The target was a bacterial Dabb family protein.

Target sequence: MFIHIFGFRWKPAATDEDKARARKEILAFRNVIAGLAAVNVGRNLSERAQGYEFCGLMTFTSKEAFDAYFTHPAHMALLDWLVPLIDPVELDFEA

Starting minibinder sequence: SEEEAIEADIERRAQWKLQQMQRYAELKRLLSAAAASGEGAEAFEAFLELMRKSKFARGLERDFQELLAELRRRRARR

Predicted complex (target, then binder):
């Protein structure tokens, strides 16, 4: 399994509508991304969140499935509008 | 300090942009090599088209350089 974890700090321009859209589009990847076994998105409840209030976890069946996701058109379309609104961090590892 | 935290934030954001640029460069090298051997020419062409059309991909270098420029301006004011 390949585990992709991410967290976003939202920039001031981000609206509640943007946050809801990000959740919806990320959850929808389960329907279109080959080798994506699970998608979870939620609010960061840690007292050590460091401002990363939006977090997610994607479980891929393989590193190869994750590599294909990296350039998948649906993922790139998300990044085109989302990246200007966020300051992201990522944790990626094999399990 | 508050200024040090802001600069660290800018550095972290710049590093993320650089990491994405490095990922795309490596994938380009792999796909180009495969296409040169007669396999995956369609995948290479699709990758190039995706990179050309993506606002995110086109903006990575500019965004990175803008972050570096801001960091330099802040350090010069210290």
């Amino acid at each position: 399994m390949f585990i992709h974890i991410f967290g976003f700090r939202w920039k001031p321009a981000a609206t509640d509508e943007d946050k809801a859209r990000a959740r919806k589009e990320i959850l929808a990847f389960r329907n279109v991304i080959a080798g994506l076994a699970a998608v979870n998105v939620g609010r960061n409840l840690s007292e050590r969140a460091q401002g990363y209030e939006f977090c997610g976890l994607m479980t891929f069946t393989s590193k190869e499935a994750f590599d294909a996701y990296f350039t998948h058109p649906a993922h790139m379309a998300l990044l085109d509008w989302l990246v200007p609104l966020i300051d992201p961090v990522e944790l990626d590892f094999e399990a | 300090s508050e200024e040090e935290a802001i600069e660290a934030d800018i550095e972290r954001r710049a590093q993320w942009k650089l990491q994405q640029m490095q990922r795309y460069a490596e994938l380009k090298r792999l796909l180009s090599a495969a296409a040169a051997s007669g396999e995956g020419a369609e995948a290479f062409e699709a990758f190039l088209e995706l990179m050309r059309k993506s606002k995110f991909a086109r903006g990575l270098e500019r965004d990175f350089q803008e972050l570096l420029a801001e960091l330099r301006r802040r350090r010069a004011r210290r």

Every structure and binding outcome described here was computed, and none was measured.

## Variant 1: Q20M and R23H

The binder mutations Q20M and R23H were computed to be unfavorable relative to the starting design. In the first helix, Met20 rested against the target's Phe70, which Gln20 had only grazed, and His23 kept the arginine's contact with that ring. Elsewhere, binder Leu50 reached target Pro73, but binder Arg12 lost its hydrogen bond to target Tyr52. The added packing may not have made up for losing that bond and the long, charged Arg23.

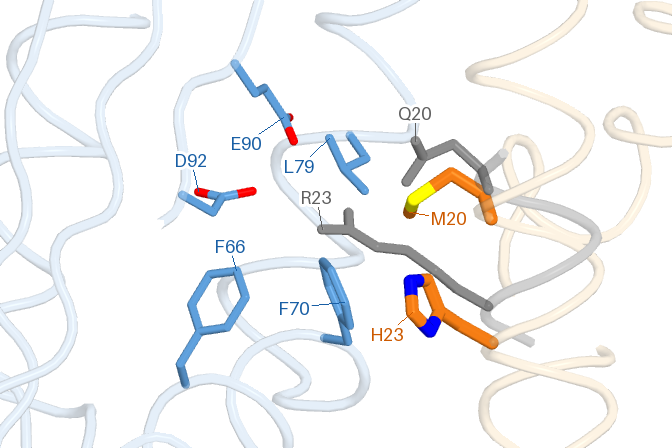
Q20M and R23H near target Phe66, Phe70, Glu90 and Asp92, with old side chains in gray, new ones in orange and target residues in blue. In every panel, a dashed line is a polar contact in that particular model; a bond that most other predictions lack is treated as absent in the text.

## Variant 2: L50I and K55R

L50I with K55R was predicted to be harmless but no improvement, so the starting design remained the current lead. In the binder's second helix, Leu50 had touched target Thr71 and Met76, whereas Ile50 touched only Met76. In the third helix, Arg55 kept the lysine's packing and backbone hydrogen bond with target Asp80, as might be expected of a conservative exchange.

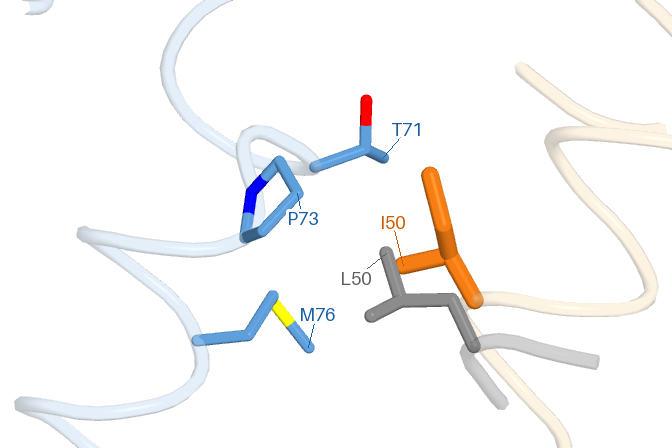
L50I beside target Thr71, Pro73 and Met76.

## Variant 3: D9K and F56M

D9K with F56M was strongly disfavored by the calculation. Binder Asp9, in the first helix, had formed a salt bridge with target Arg9, while binder Phe56, in the third, had lain against target Leu79, Asp80 and Val83. No reliable complex emerged, but lysine would plausibly repel the arginine, and methionine lacks the flat packing face of a ring.

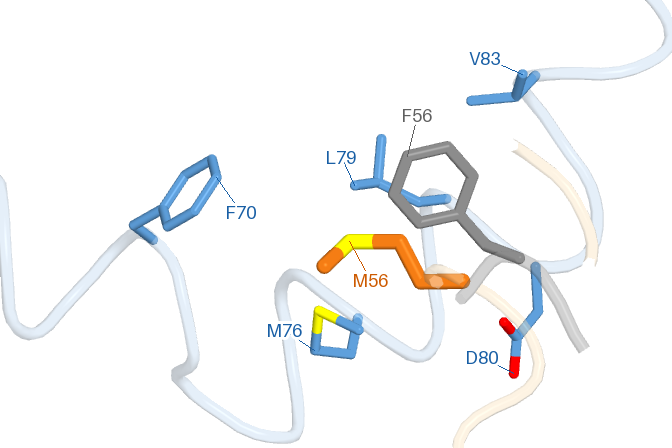
F56M laid onto the current lead's pose, near target Leu79, Asp80 and Val83.

## Variant 4: D9H and F56L

Combining D9H and F56L gave a variant far inferior by the score. Its placement on the target was uncertain. Histidine, being mostly neutral, was probably a poor partner for target Arg9, and leucine may have covered less of the target helix than phenylalanine had.

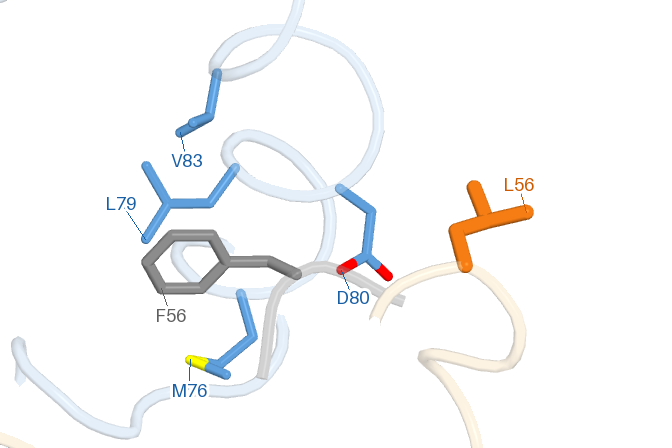
F56L superimposed on the current lead's pose, with target Met76, Leu79, Asp80 and Val83.

## Variant 5: L50S and K55M

L50S and K55M together were predicted to weaken binding greatly. The new contacts could not be assigned. A small serine would offer target Met76 little of the surface that Leu50 had supplied, and methionine removed the binder's positive charge beside target Asp80. Either loss could have mattered.

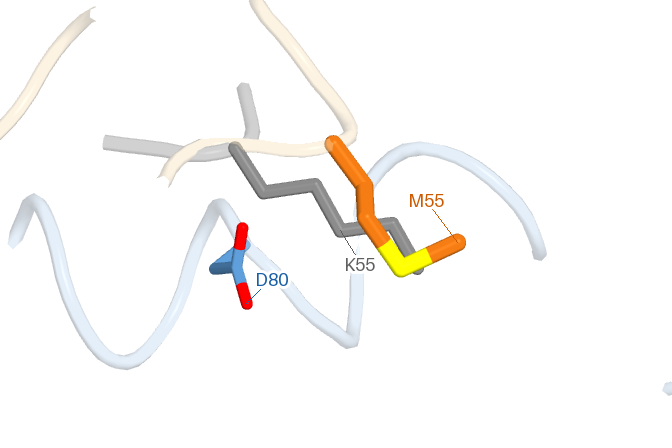
K55M next to target Asp80.

## Variant 6: R12D and R13K

The first-helix pair R12D and R13K was predicted to be harmful. Binder Arg12 had made a salt bridge with target Asp87 and a hydrogen bond to target Tyr52, despite lying near target Arg9. No dependable pose resulted, but aspartate presumably turned attraction to Asp87 into repulsion, while binder Lys13 preserved a positive charge that had sat close to target Lys11.

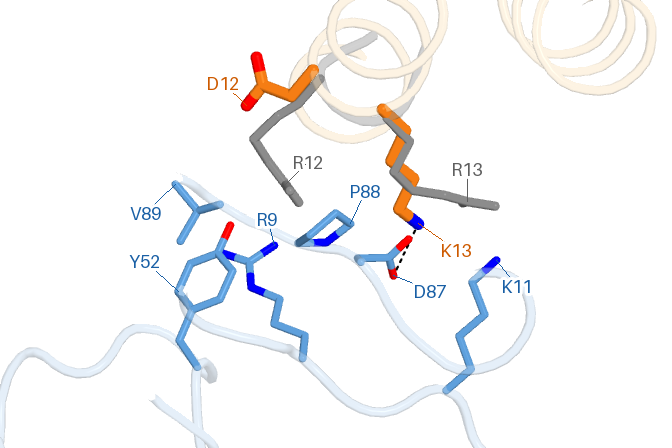
R12D and R13K among target Arg9, Lys11, Tyr52 and Asp87.

## Variant 7: Y24L and F56I

Y24L with F56I was computed to be highly unfavorable. Tyr24, in the binder's first helix, had spanned target Phe70, Thr71 and Met76, and binder Phe56 had covered target Leu79 and Val83. Replacing both rings with smaller side chains may have left gaps, although no trustworthy structure was available to show which mattered.

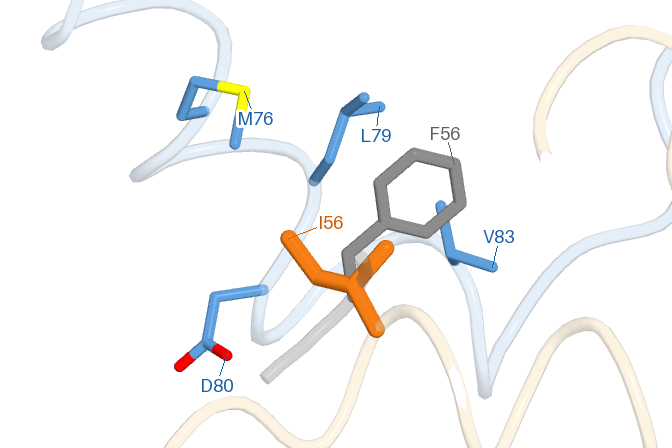
F56I facing target Met76, Leu79, Asp80 and Val83.

## Variant 8: K17V and R23W

K17V and R23W, both in the first helix, were heavily disfavored by the calculation. Binder Lys17 had only brushed target Val83, and binder Arg23 had leaned on target Phe70. With the new pose unresolved, possible causes included valine's low helix propensity and the substitution of a bulky, neutral ring for a flexible, charged arginine.

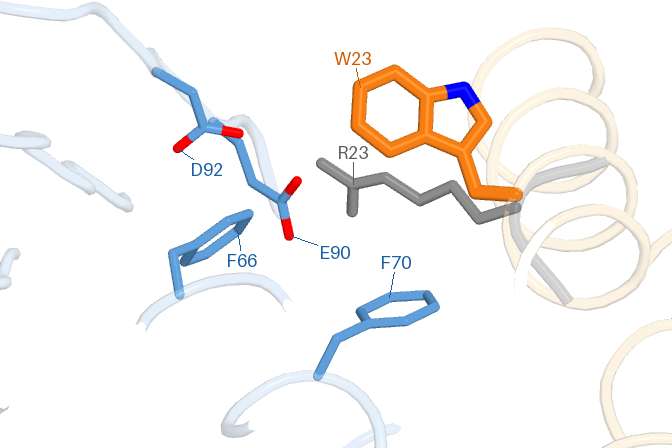
R23W placed on the current lead's pose, near target Phe66, Phe70, Glu90 and Asp92.

## Variant 9: D9K and F56Y

D9K paired with F56Y was predicted to be very harmful. The binder could not be placed with confidence. Tyrosine retained the ring that had met target Leu79 and Val83, so the charge reversal opposite target Arg9 was the likelier cause, though it was not tested alone.

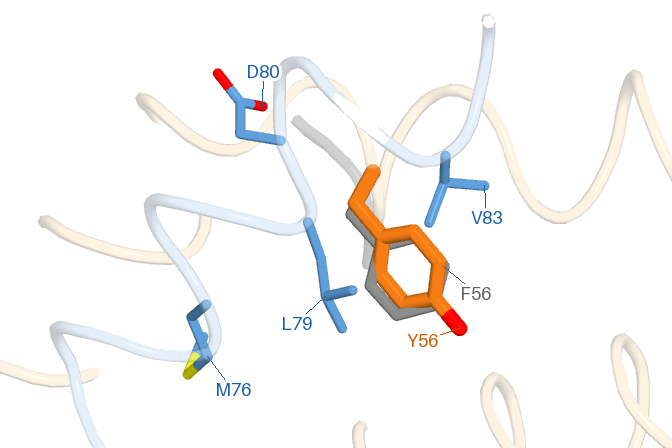
F56Y alongside target Met76, Leu79, Asp80 and Val83.

## Variant 10: M51I and A57S

With M51I and A57S, the design was far inferior by the score. Binder Met51 and Ala57, in the second and third helices, had made only glancing contact with target Met76, and the variant gave no reliable pose. These contacts did not explain so large an effect.

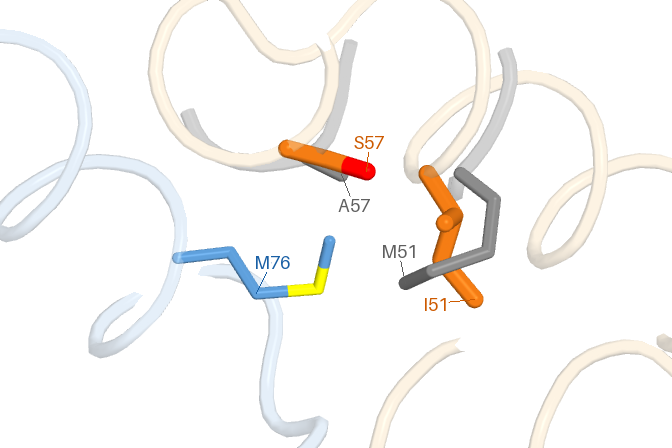
M51I and A57S near target Met76.

## Variant 11: R13A and K17A

The double mutation R13A and K17A was predicted to weaken binding sharply. Binder Arg13 had rested on target Asp87, with binder Lys17 at the edge of target Val83. The new arrangement was uncertain, but shortening both side chains may have cost more than was gained by removing the like charge near target Lys11.

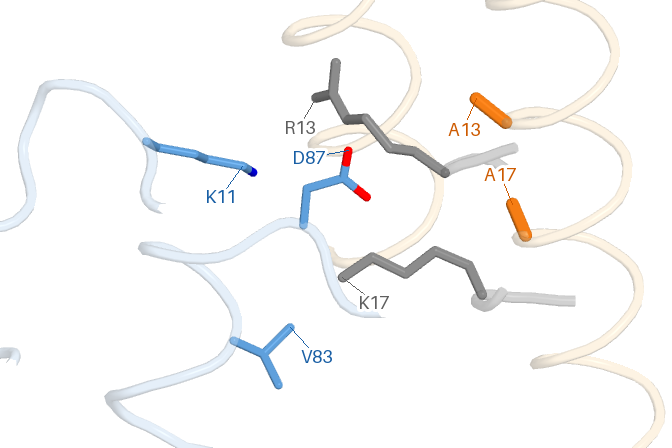
R13A and K17A overlaid on the current lead's pose, with target Lys11, Val83 and Asp87.

## Variant 12: K17L and L50E

K17L with L50E was computed to be very unfavorable. No convincing complex was obtained. Glutamate would bring a charge to where binder Leu50 had met target Thr71 and Met76, probably a costly place to shed water. However, this variant also shared the loss of binder Lys17 with variants 8 and 11.

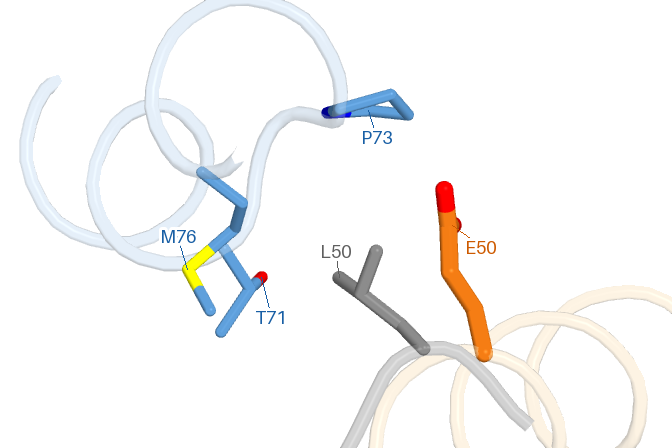
L50E set onto the current lead's pose, beside target Thr71, Pro73 and Met76.

## Variant 13: R12P and S54N

R12P and S54N were strongly disfavored by the calculation. The variant had no well-defined pose. Proline could not reproduce the arginine's bonds to target Tyr52 and Asp87, and it probably distorted the binder's first helix. In the binder's loop, asparagine may also have upset the hydrogen bond from Ser54 to target Asp80.

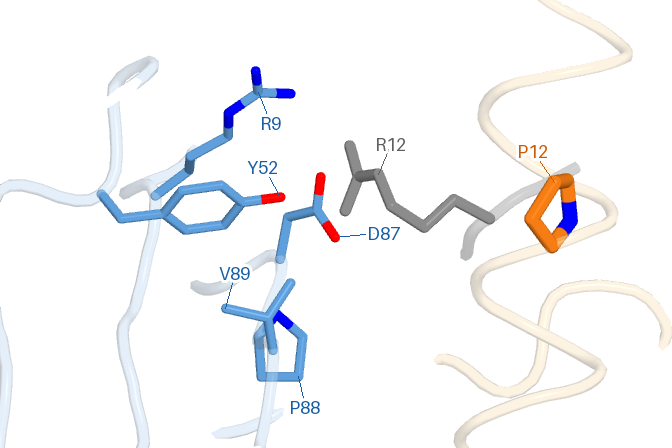
R12P mapped onto the current lead's pose, near target Arg9, Tyr52 and Asp87.

## Variant 14: R13Q and L50T

R13Q with L50T was predicted to strengthen binding greatly, and this variant became the current lead. Where binder Arg13 had held a like charge near target Lys11, Gln13 formed a hydrogen bond to that lysine and still lay against target Asp87. Binder Thr50 gave up target Thr71 but kept Met76, against which binder Met51 and Ser54 now also settled. Both relief of repulsion and a closer fit around Met76 may have contributed.

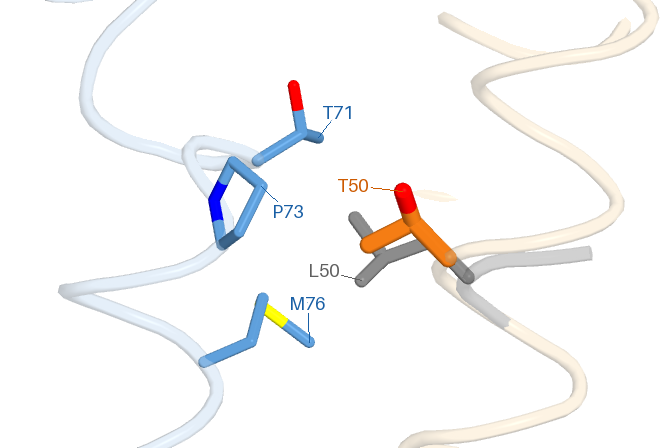
L50T with target Thr71, Pro73 and Met76.

## Variant 15: Y24I and F56Y

Adding Y24I and F56Y to the current lead was computed to be favorable, and both were carried forward. Binder Ile24 retained target Phe70 but lost Thr71 and Met76. Binder Tyr56 kept the phenylalanine's contacts and also reached Met76, while binder Thr50 gained target Pro73. The smaller residue at position 24 may have let the helices seat differently. Tyrosine's acceptability here pointed further toward D9K as the problem in variant 9.

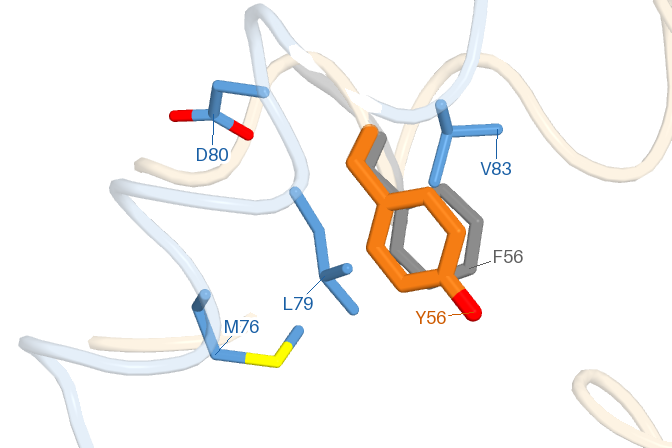
F56Y against target Met76, Leu79, Asp80 and Val83.

## Variant 16: D9T and Y56H

D9T with Y56H was predicted to be very harmful, and neither was kept. Although the new contacts were undetermined, threonine could not replace the salt bridge to target Arg9, and the smaller, more polar histidine probably suited target Met76, Leu79 and Val83 less well than tyrosine had.

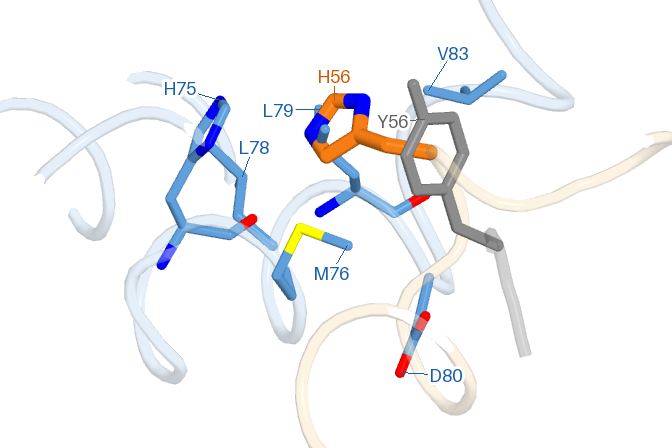
Y56H laid over the current lead's pose, near target Met76, Leu79, Asp80 and Val83.

## Variant 17: F47Y and K53Q

The second-helix mutations F47Y and K53Q were about neutral by the score, leaving the current lead unchanged. Binder Tyr47 met target Thr71 as phenylalanine had, and binder Gln53, like the lysine, only skimmed target Asp80. The added hydroxyl and the lost charge together seemed to matter little.

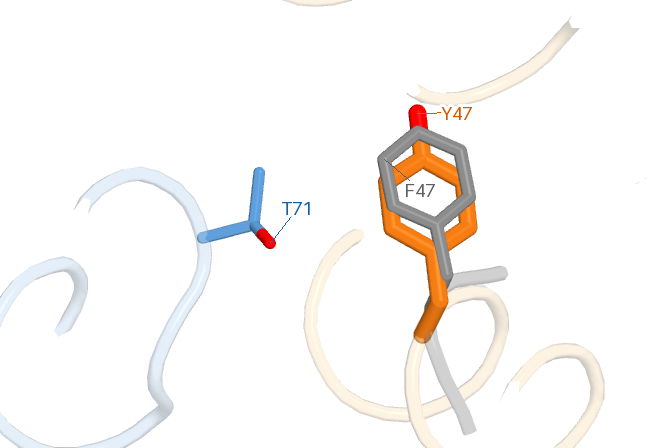
F47Y beside target Thr71.

## Variant 18: L27Q and Y56F

L27Q with the reversion Y56F was superior by the score, and both were kept. In the binder's first helix, Leu27 had touched target Asp67 and Phe70, whereas Gln27 lay against Asp67 and Thr71, polar neighbors that may suit an amide. Binder Phe56 preserved all of the tyrosine's contacts, suggesting that the hydroxyl was dispensable, although the two mutations were not separated.

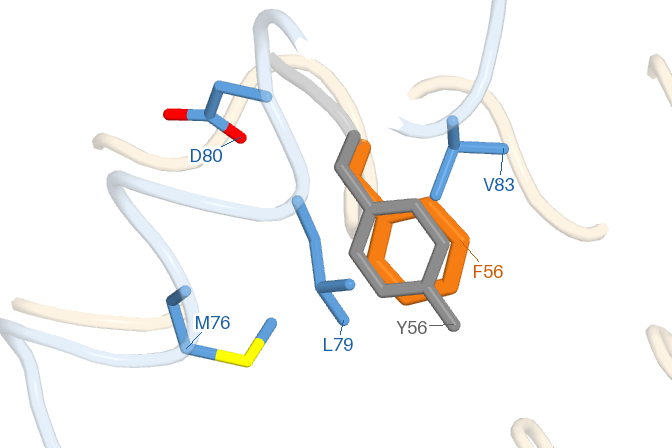
Y56F with target Met76, Leu79, Asp80 and Val83.

## The final design and what the target favored

Variant 18 was the best overall. It carried R13Q, Y24I, L27Q and L50T, was far superior to the start by the score, and had a confidently predicted interface.

Final sequence: SEEEAIEADIERQAQWKLQQMQRIAEQKRLLSAAAASGEGAEAFEAFLETMRKSKFARGLERDFQELLAELRRRRARR

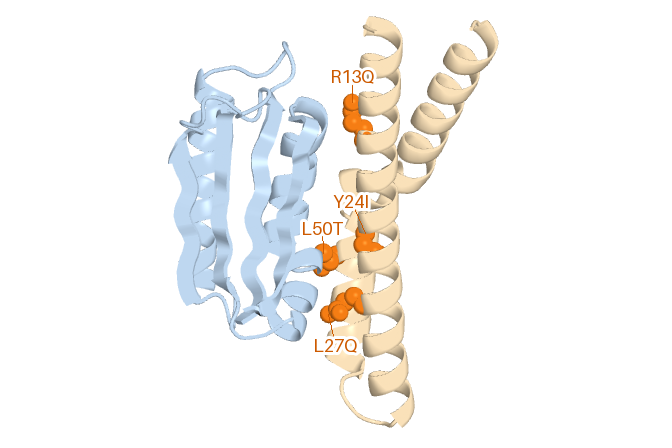
The final complex, with the target in pale blue, the binder in pale orange and side chains that differ from the start as orange spheres.

Along the target's charged strands, the predictions favored complementary charges: binder Asp9 opposite target Arg9, binder Arg12 opposite target Asp87, and a neutral, polar Gln13 in place of a positive charge near target Lys11. In the final model, binder Arg23 formed salt bridges with target Glu90 and Asp92 while lying against Phe66 and Phe70. Binder Trp16, which was never varied, covered target Val83, Pro88 and Glu90.

Along the target's helices, the predictions favored phenylalanine or tyrosine at binder position 56, against target Met76, Leu79 and Val83. Binder Thr50, Met51 and Ser54 gathered around Met76, while Ser54 and the backbone at positions 55 and 56 hydrogen-bonded to target Asp80. Binder position 24 did not need a ring, and position 27 accepted a polar amide.

Disfavored variants included those that removed the binder's Asp9, Arg12, Lys17, Arg23 or Met51, placed serine or glutamate at position 50, or put an aliphatic residue or histidine at position 56. Because mutations always came in pairs, each individual preference remained an inference. Taken together, the predictions favored keeping the salt bridges and the ring at position 56, avoiding a like charge beside target Lys11, and packing closely around target Met76.